Student: The target is the flagellar protein FliT from Simiduia: MSLVPHSQLRLVRIRKALEGALAAQEWDRLRQLDVDLMAALDQASDDPNRHPETLLSELAVIVDLYKDLVLSNELHRQTGGI

The starting design is an 84-residue minibinder: LKEIREAIRSARESVRSSGNSPGLRYAYRMVFKILVYLVKYSRDRSLRAVIKELLRRLREVVEAAGGGSEELLRLISLLEEEVD

This is the structural model for those sequences.
């Protein structure tokens, strides 16, 4: 764990951004971060230097944030965006 | 392994065709993409515990969305069996 590949660092940065945007209800930013996450997942999946255990642990945190997003689905319905 | 491949195909079609709710579509797409990724690690016993926790959380997302994609739930269950 001393040196995490760039692809995993990107996921960590996205996770932190998701936490902030969700707490602040920044829906436009959440929409963009979802796009960035899809690209980062592809990059991490293809990275031969990945650290699988820490990668999967980071994904678990991201999944839990999406559960919170889904549970706030009333806002999606009201805004029509997410 | 054949069952998992067919479940992936069915789930992909379900996610693509489901959801007039954009927010739910984003969540289902995220779930599907991570599940396909987990297939790569499903036989690695050193990762068993973290994979099981991830699958548990993915199921919670699908259930929070109303459980409307039986194909995703089946894929989750098949991966849970493979890890065990």
């Amino acid at each position: 764990m001393s040196l995490v590949p760039h692809s995993q660092l990107r996921l960590v940065r996205i996770r932190k951004a998701l936490e902030g945007a969700l707490a602040a209800q920044e829906w436009d930013r959440l929409r963009q971060l979802d796009v960035d996450l899809m690209a980062a997942l592809d990059q991490a999946s293809d990275d031969p230097n990945r650290h699988p255990e820490t990668l999967l642990s980071e994904l678990a945190v991201i999944v839990d944030l999406y559960k919170d997003l889904v549970l706030s689905n009333e806002l999606h319905r009201q805004t029509g965006g997410i | 392994l054949k069952e998992i491949r067919e479940a992936i195909r069915s789930a992909r079609e379900s996610v693509r065709s489901s959801g007039n709710s954009p927010g739910l579509r984003y969540a289902y797409r995220m779930v599907f993409k991570i599940l396909v990724y987990l297939v790569k690690y499903s036989r690695d016993r050193s990762l068993r515990a973290v994979i099981k926790e991830l699958l548990r959380r993915l199921r919670e997302v699908v259930e929070a969305a109303g459980g409307g994609s039986e194909e995703l739930l089946r894929l989750i269950s098949l991966l849970e069996e493979e890890v065990d």

How does it sit?

Tutor: Its second and third helices lie against a largely helical surface. Binder M30, Y37 and L54 cover a hydrophobic stretch that includes target M38, L55, L56, L59, V63 and Y66. Around it, binder R29, K33 and E60 form salt bridges with target D34, D42 and K67, respectively. All structures and binding effects here are computed, not measured.

Student: Binder M30 touches target M38, V63 and Y66, while binder L54 touches target L56, L59, A60 and V63. What does M30L/L54Y do?

Tutor: It ranks far lower than the start, and no reliable binding arrangement emerges. Tyrosine may crowd the target helix, or branched leucine may fit less well than flexible methionine.

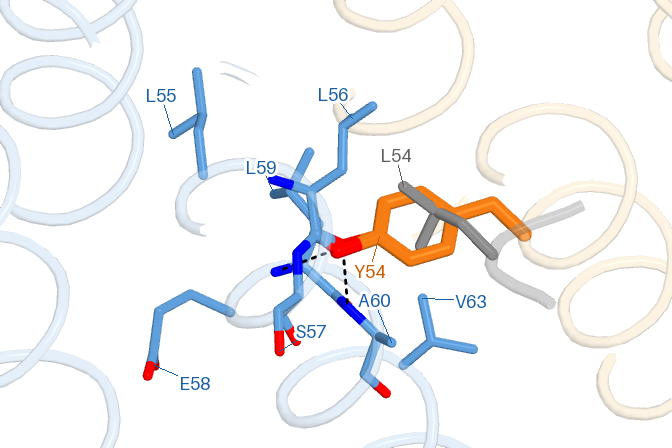
Binder L54Y beside target L56, L59, A60 and V63, with the old side chain gray, the new one orange and target residues blue. Here and below, any dashes link polar atoms that lie close in one sampled model; some don't hold up in repeat predictions, and the text doesn't count them.

Student: Binder Y41 hydrogen-bonds to target R50 and lies against P52 and L56. What about Y41D?

Tutor: This is predicted to bind far worse. Aspartate only grazes target P52, and the binder shifts. The side chain is probably too short to reach target R50.

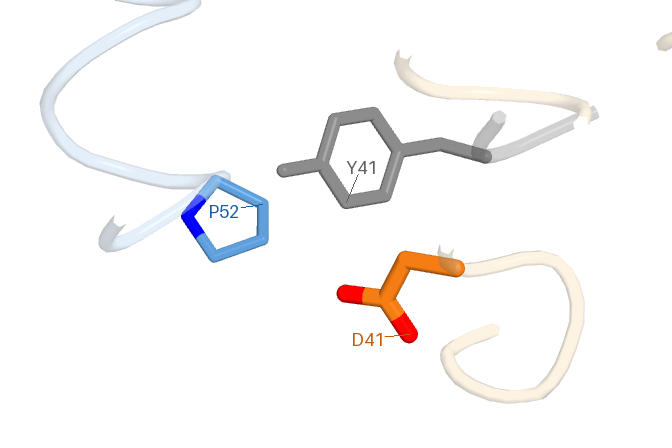
Y41D near target P52, with the old binder overlaid on the new pose.

Student: And L54V, at the leucine facing target L56, L59, A60 and V63?

Tutor: It ranks higher and becomes the best design so far. Valine keeps only target A60, while binder Y37 gains a hydrogen bond to the backbone of target S45. A smaller side chain may let the helices settle together.

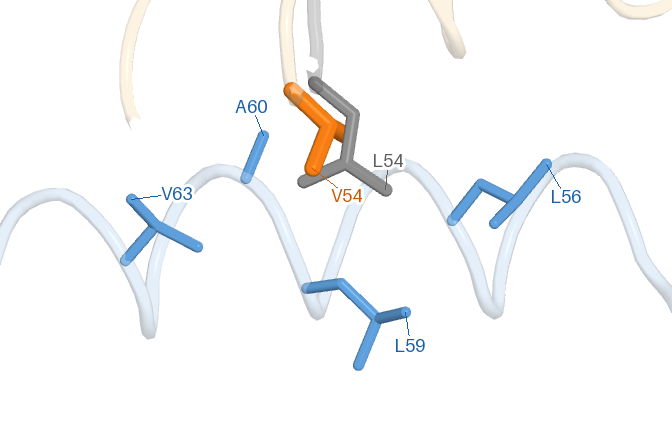
L54V among target L56, L59, A60 and V63.

Student: Now binder M30 meets target V63 and Y66, and binder V54 meets target A60. How does M30L/V54A fare?

Tutor: It is predicted to be very damaging, with no dependable placement on the target. Both designs containing M30L lose their pose, which casts suspicion on it, but alanine could also be too small.

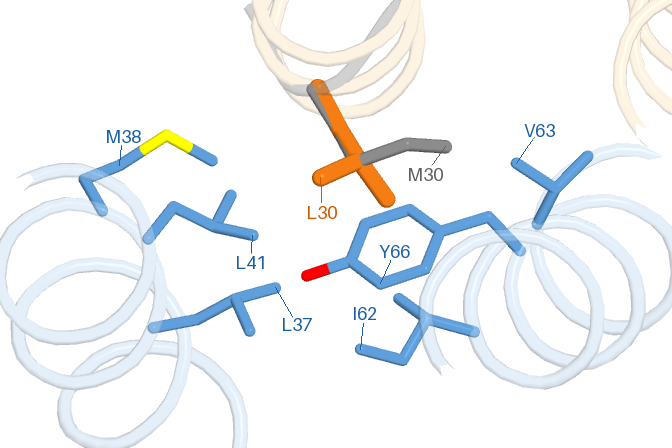
M30L facing target L37, M38, I62, V63 and Y66.

Student: Binder R57 rests on target A60 and V63, hydrogen-bonding to the A60 backbone, and binder A64 touches target L71. What happens with R57Y/A64L?

Tutor: The design ranks far lower. Tyrosine keeps the packing without the hydrogen bond, and leucine reaches target K67 as well as L71. The lost bond or the added bulk could be responsible.

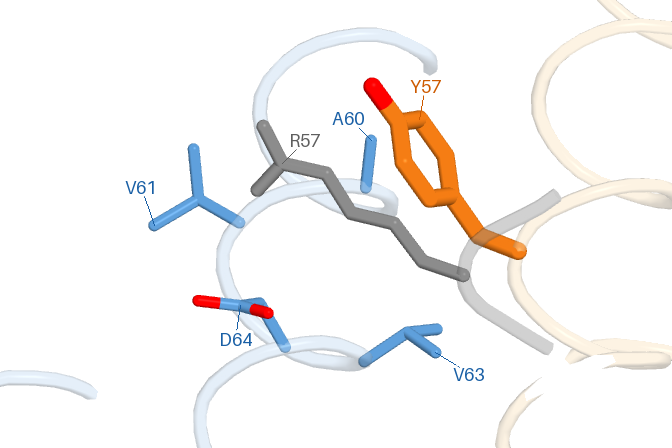
R57Y beside target A60, V61, V63 and D64.

Student: What of R29P/S46A? Binder R29 pairs with target D34, and binder S46 has no lasting target contact.

Tutor: The pair is predicted to be tolerated, without displacing the best design so far. Proline only brushes target M38, and alanine stays off the interface. That salt bridge seems dispensable, even with a proline introduced into the helix.

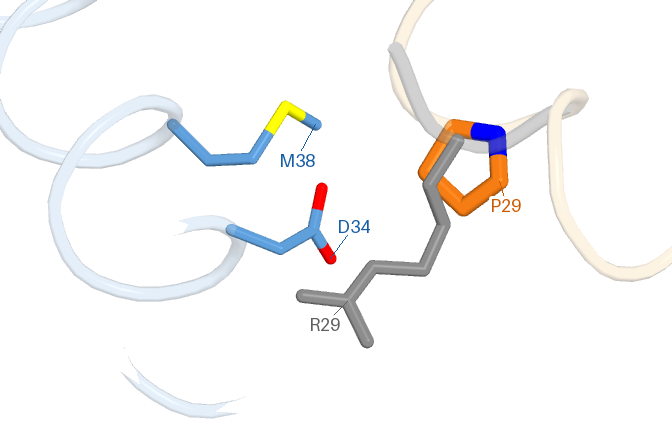
R29P near target D34 and M38.

Student: Binder K33 touches target M38 and L41 and pairs with D42. Binder K40 hydrogen-bonds to target S45, near the like-charged R50. What about K33W/K40E?

Tutor: Predicted binding is worse. Tryptophan spreads over target M38, L41, S45 and L59 and hydrogen-bonds to D42, but glutamate finds no stable partner. The wider packing apparently cannot replace the lysines' polar interactions, though their separate shares are unknown.

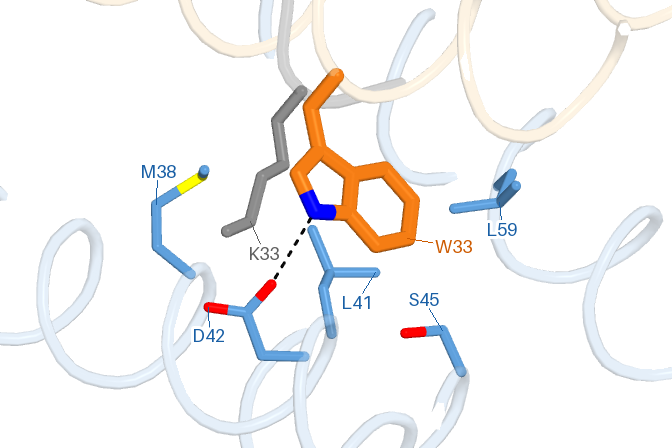
K33W among target M38, L41, D42, S45 and L59.

Student: Binder E60 forms a salt bridge with target K67 but sits near the acidic D64. How does E60H do?

Tutor: It ranks far lower. Histidine hardly reaches target K67, suggesting that the salt bridge is worth more than relief from the neighboring negative charge.

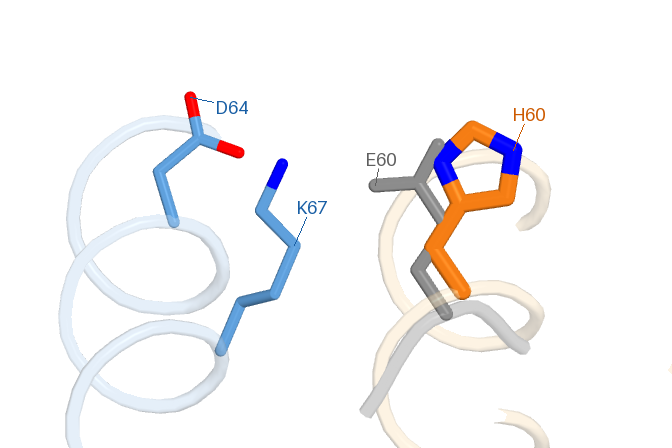
E60H near target D64 and K67.

Student: Binder V50 lies against target L56 and S57. And V50M?

Tutor: The ranking is essentially unchanged, so valine stays. Methionine keeps both partners and adds target E53, while binder Y41 loses target L56. There seems to be room here, but little reward for length alone.

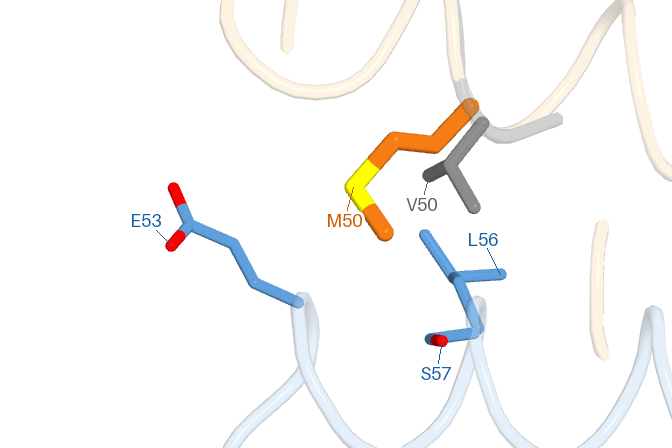
V50M beside target E53, L56 and S57.

Student: What about Y26A/V50H, changing that same valine along with binder Y26, which touches target R31 and D34?

Tutor: This is predicted to be advantageous and becomes the best design so far. Alanine only skims target D34 and Y66, while histidine sits against target E53 and L56. A polar ring may suit that partly acidic spot, or removing tyrosine may ease the fit.

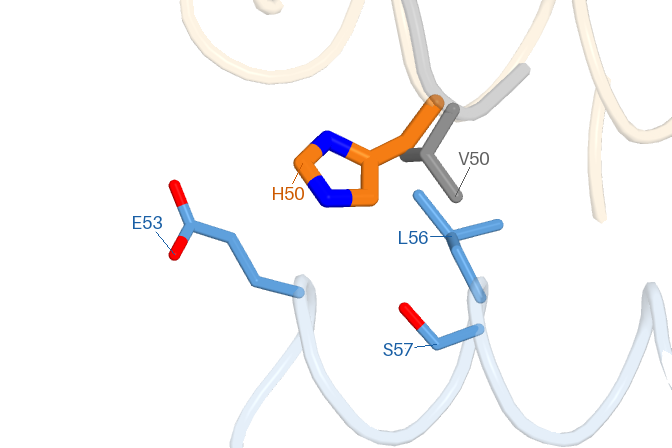
V50H beside target E53, L56 and S57.

Student: Binder L73, in the fourth helix, has no persistent contact with the target. What does L73M do?

Tutor: It ranks about level and is not kept. Methionine also stays clear of the target, which probably explains the indifference.

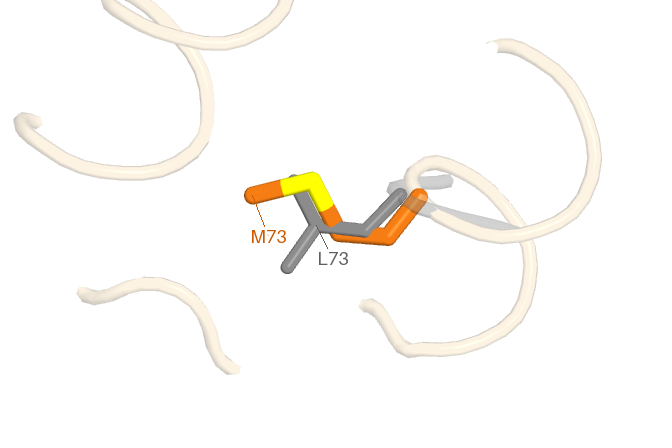
L73M, with no target residue close enough to draw.

Student: Next is K33M/Y37W. Binder K33 touches target M38 and L41 and pairs with D42, while binder Y37 covers target S45, L55, L56 and L59.

Tutor: That design is predicted to bind worse. Methionine retains only target M38. Tryptophan hydrogen-bonds to the backbone of target L41 but gives up L56. Both designs replacing binder K33 rank lower, hinting that its charge matters, although each carries another substitution.

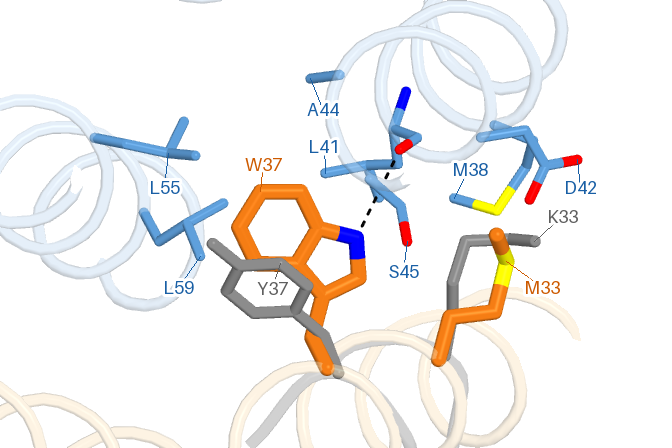
K33M/Y37W among target M38, L41, D42, S45, L55 and L59.

Student: And Y37M/L58W, changing that same tyrosine along with binder L58, which touches target V63?

Tutor: The combination is predicted to be severely damaging. The binder shifts, with methionine on target L41, S45 and L59, and tryptophan on target V63, Y66, K67 and V70. The large tryptophan may push the helices out of register, or the ring at binder position 37 may be missed.

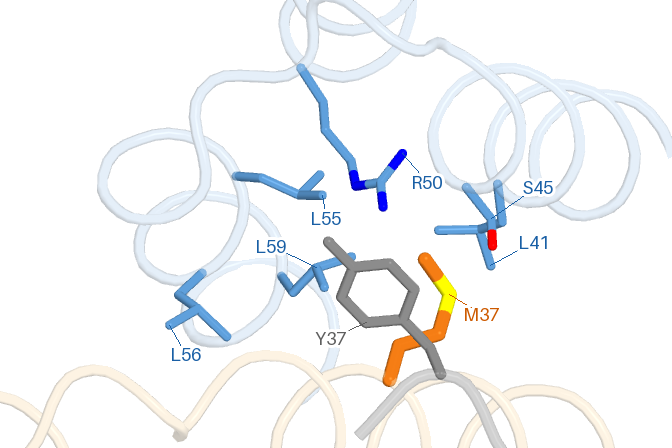
Y37M near target L41, S45, L55, L56 and L59.

Student: What about Y37F alone, at that ring on target S45, L55, L56 and L59?

Tutor: It is predicted to be tolerated, with no clear gain, so tyrosine remains. Phenylalanine touches target A44, S45, L55 and L59. The ring seems sufficient without its hydroxyl.

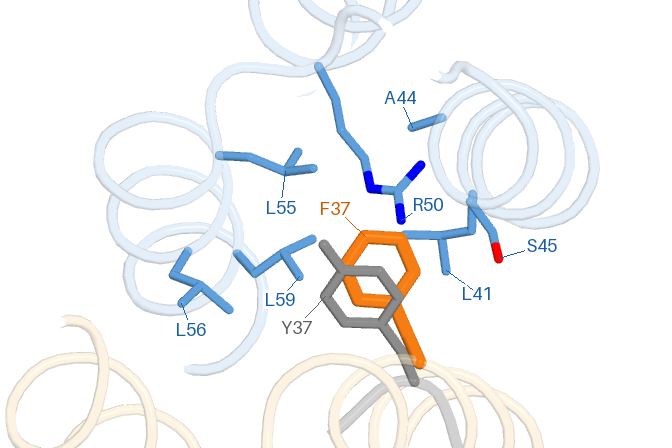
Y37F near target A44, S45, L55 and L59.

Student: Binder I34 touches target L59, and binder V61 touches target V63 and K67. How does I34P/V61I fare?

Tutor: It ranks far lower. Both new residues keep the same partners, so those contacts don't explain the drop. Proline lacks a backbone hydrogen-bond donor and may distort the middle of the helix, though isoleucine could contribute.

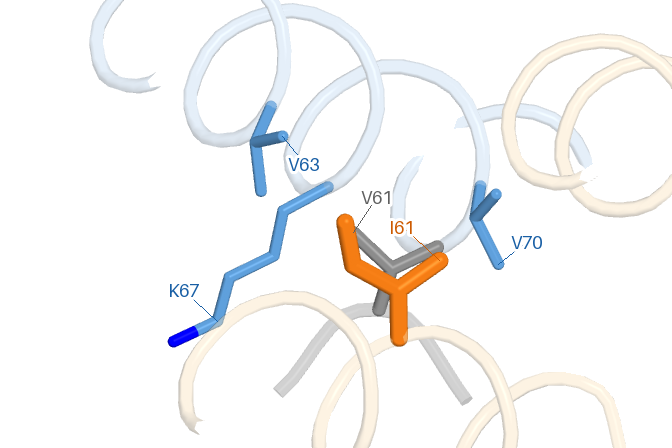
V61I beside target V63, K67 and V70.

Student: Binder L24 only grazes target V70, N73 and R77, and binder Y41 hydrogen-bonds to and rests on target R50. What about L24N/Y41E?

Tutor: Predicted binding is better, making this the best design so far. Asparagine just brushes target V70, while glutamate forms a salt bridge with target R50 and touches P52. Being longer than aspartate, glutamate plausibly reaches a charge that Y41D cannot, but L24N and the earlier substitutions may also help.

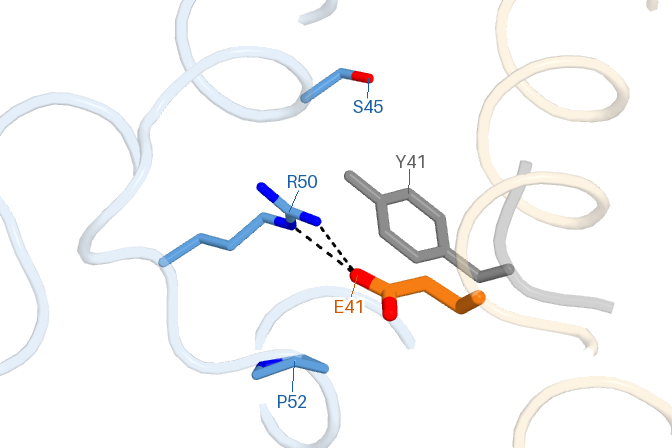
Y41E near target S45, R50 and P52.

Student: Binder G23 scarcely meets target N73, and binder L58 touches target V63. What does G23V/L58A do?

Tutor: It ranks higher and is carried forward. Valine packs against target L69, V70 and N73, while alanine nearly lets go of V63. Binder M30 trades target V63 for L37, M38 and I62. Valine may fill a vacant hydrophobic patch, and alanine may leave room for the binder to settle.

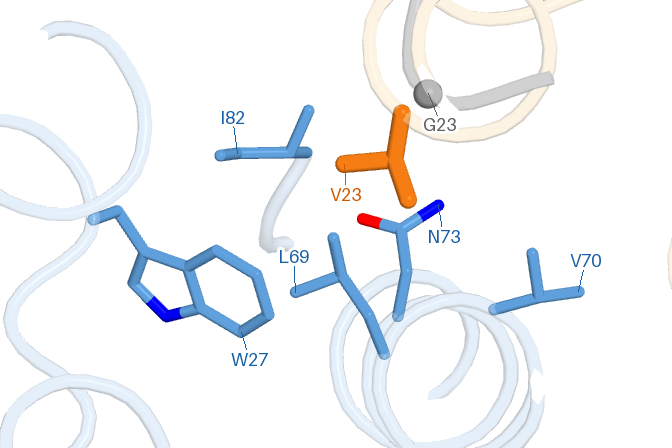
G23V among target W27, L69, V70, N73 and I82.

Student: Which design is best overall?

Tutor: That last one, carrying G23V/L24N/Y26A/Y41E/V50H/L54V/L58A. It ranks far higher than the start, and its interface is predicted with confidence: LKEIREAIRSARESVRSSGNSPVNRAAYRMVFKILVYLVKESRDRSLRAHIKEVLRRAREVVEAAGGGSEELLRLISLLEEEVD

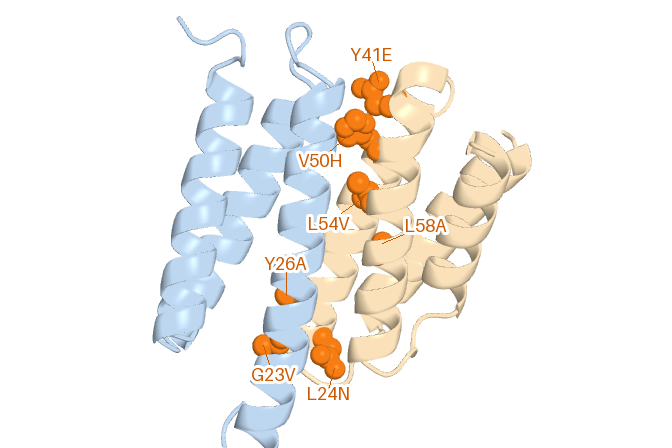
The final complex, with the target pale blue, the binder pale orange and side chains that differ from the start as orange spheres.

Student: So what does this target want from a binder?

Tutor: The predictions favor closely fitted hydrophobic side chains in the center. Binder M30 lies against target M38 and Y66, I34 against target L59 and V63, and a tyrosine or phenylalanine at 37 against target L55 and L59. Compact valine suits binder position 54, opposite target A60. Valine at 23, on target L69 and V70, and alanine at 58 are favored as a pair.

Around the edge, they favor polar side chains long enough to reach their partners, most clearly binder E60 with target K67. Support for binder E41 with target R50, H50 with target E53, K33 with target D42, K40 with target S45 and R57 with the target A60 backbone comes from paired substitutions, so it is less certain.

They argue against aspartate at binder position 41 and histidine at 60 and, more tentatively, leucine at 30, proline at 34 and large aromatics at 54, 57 or 58. Touching more of this target does not by itself improve predicted binding.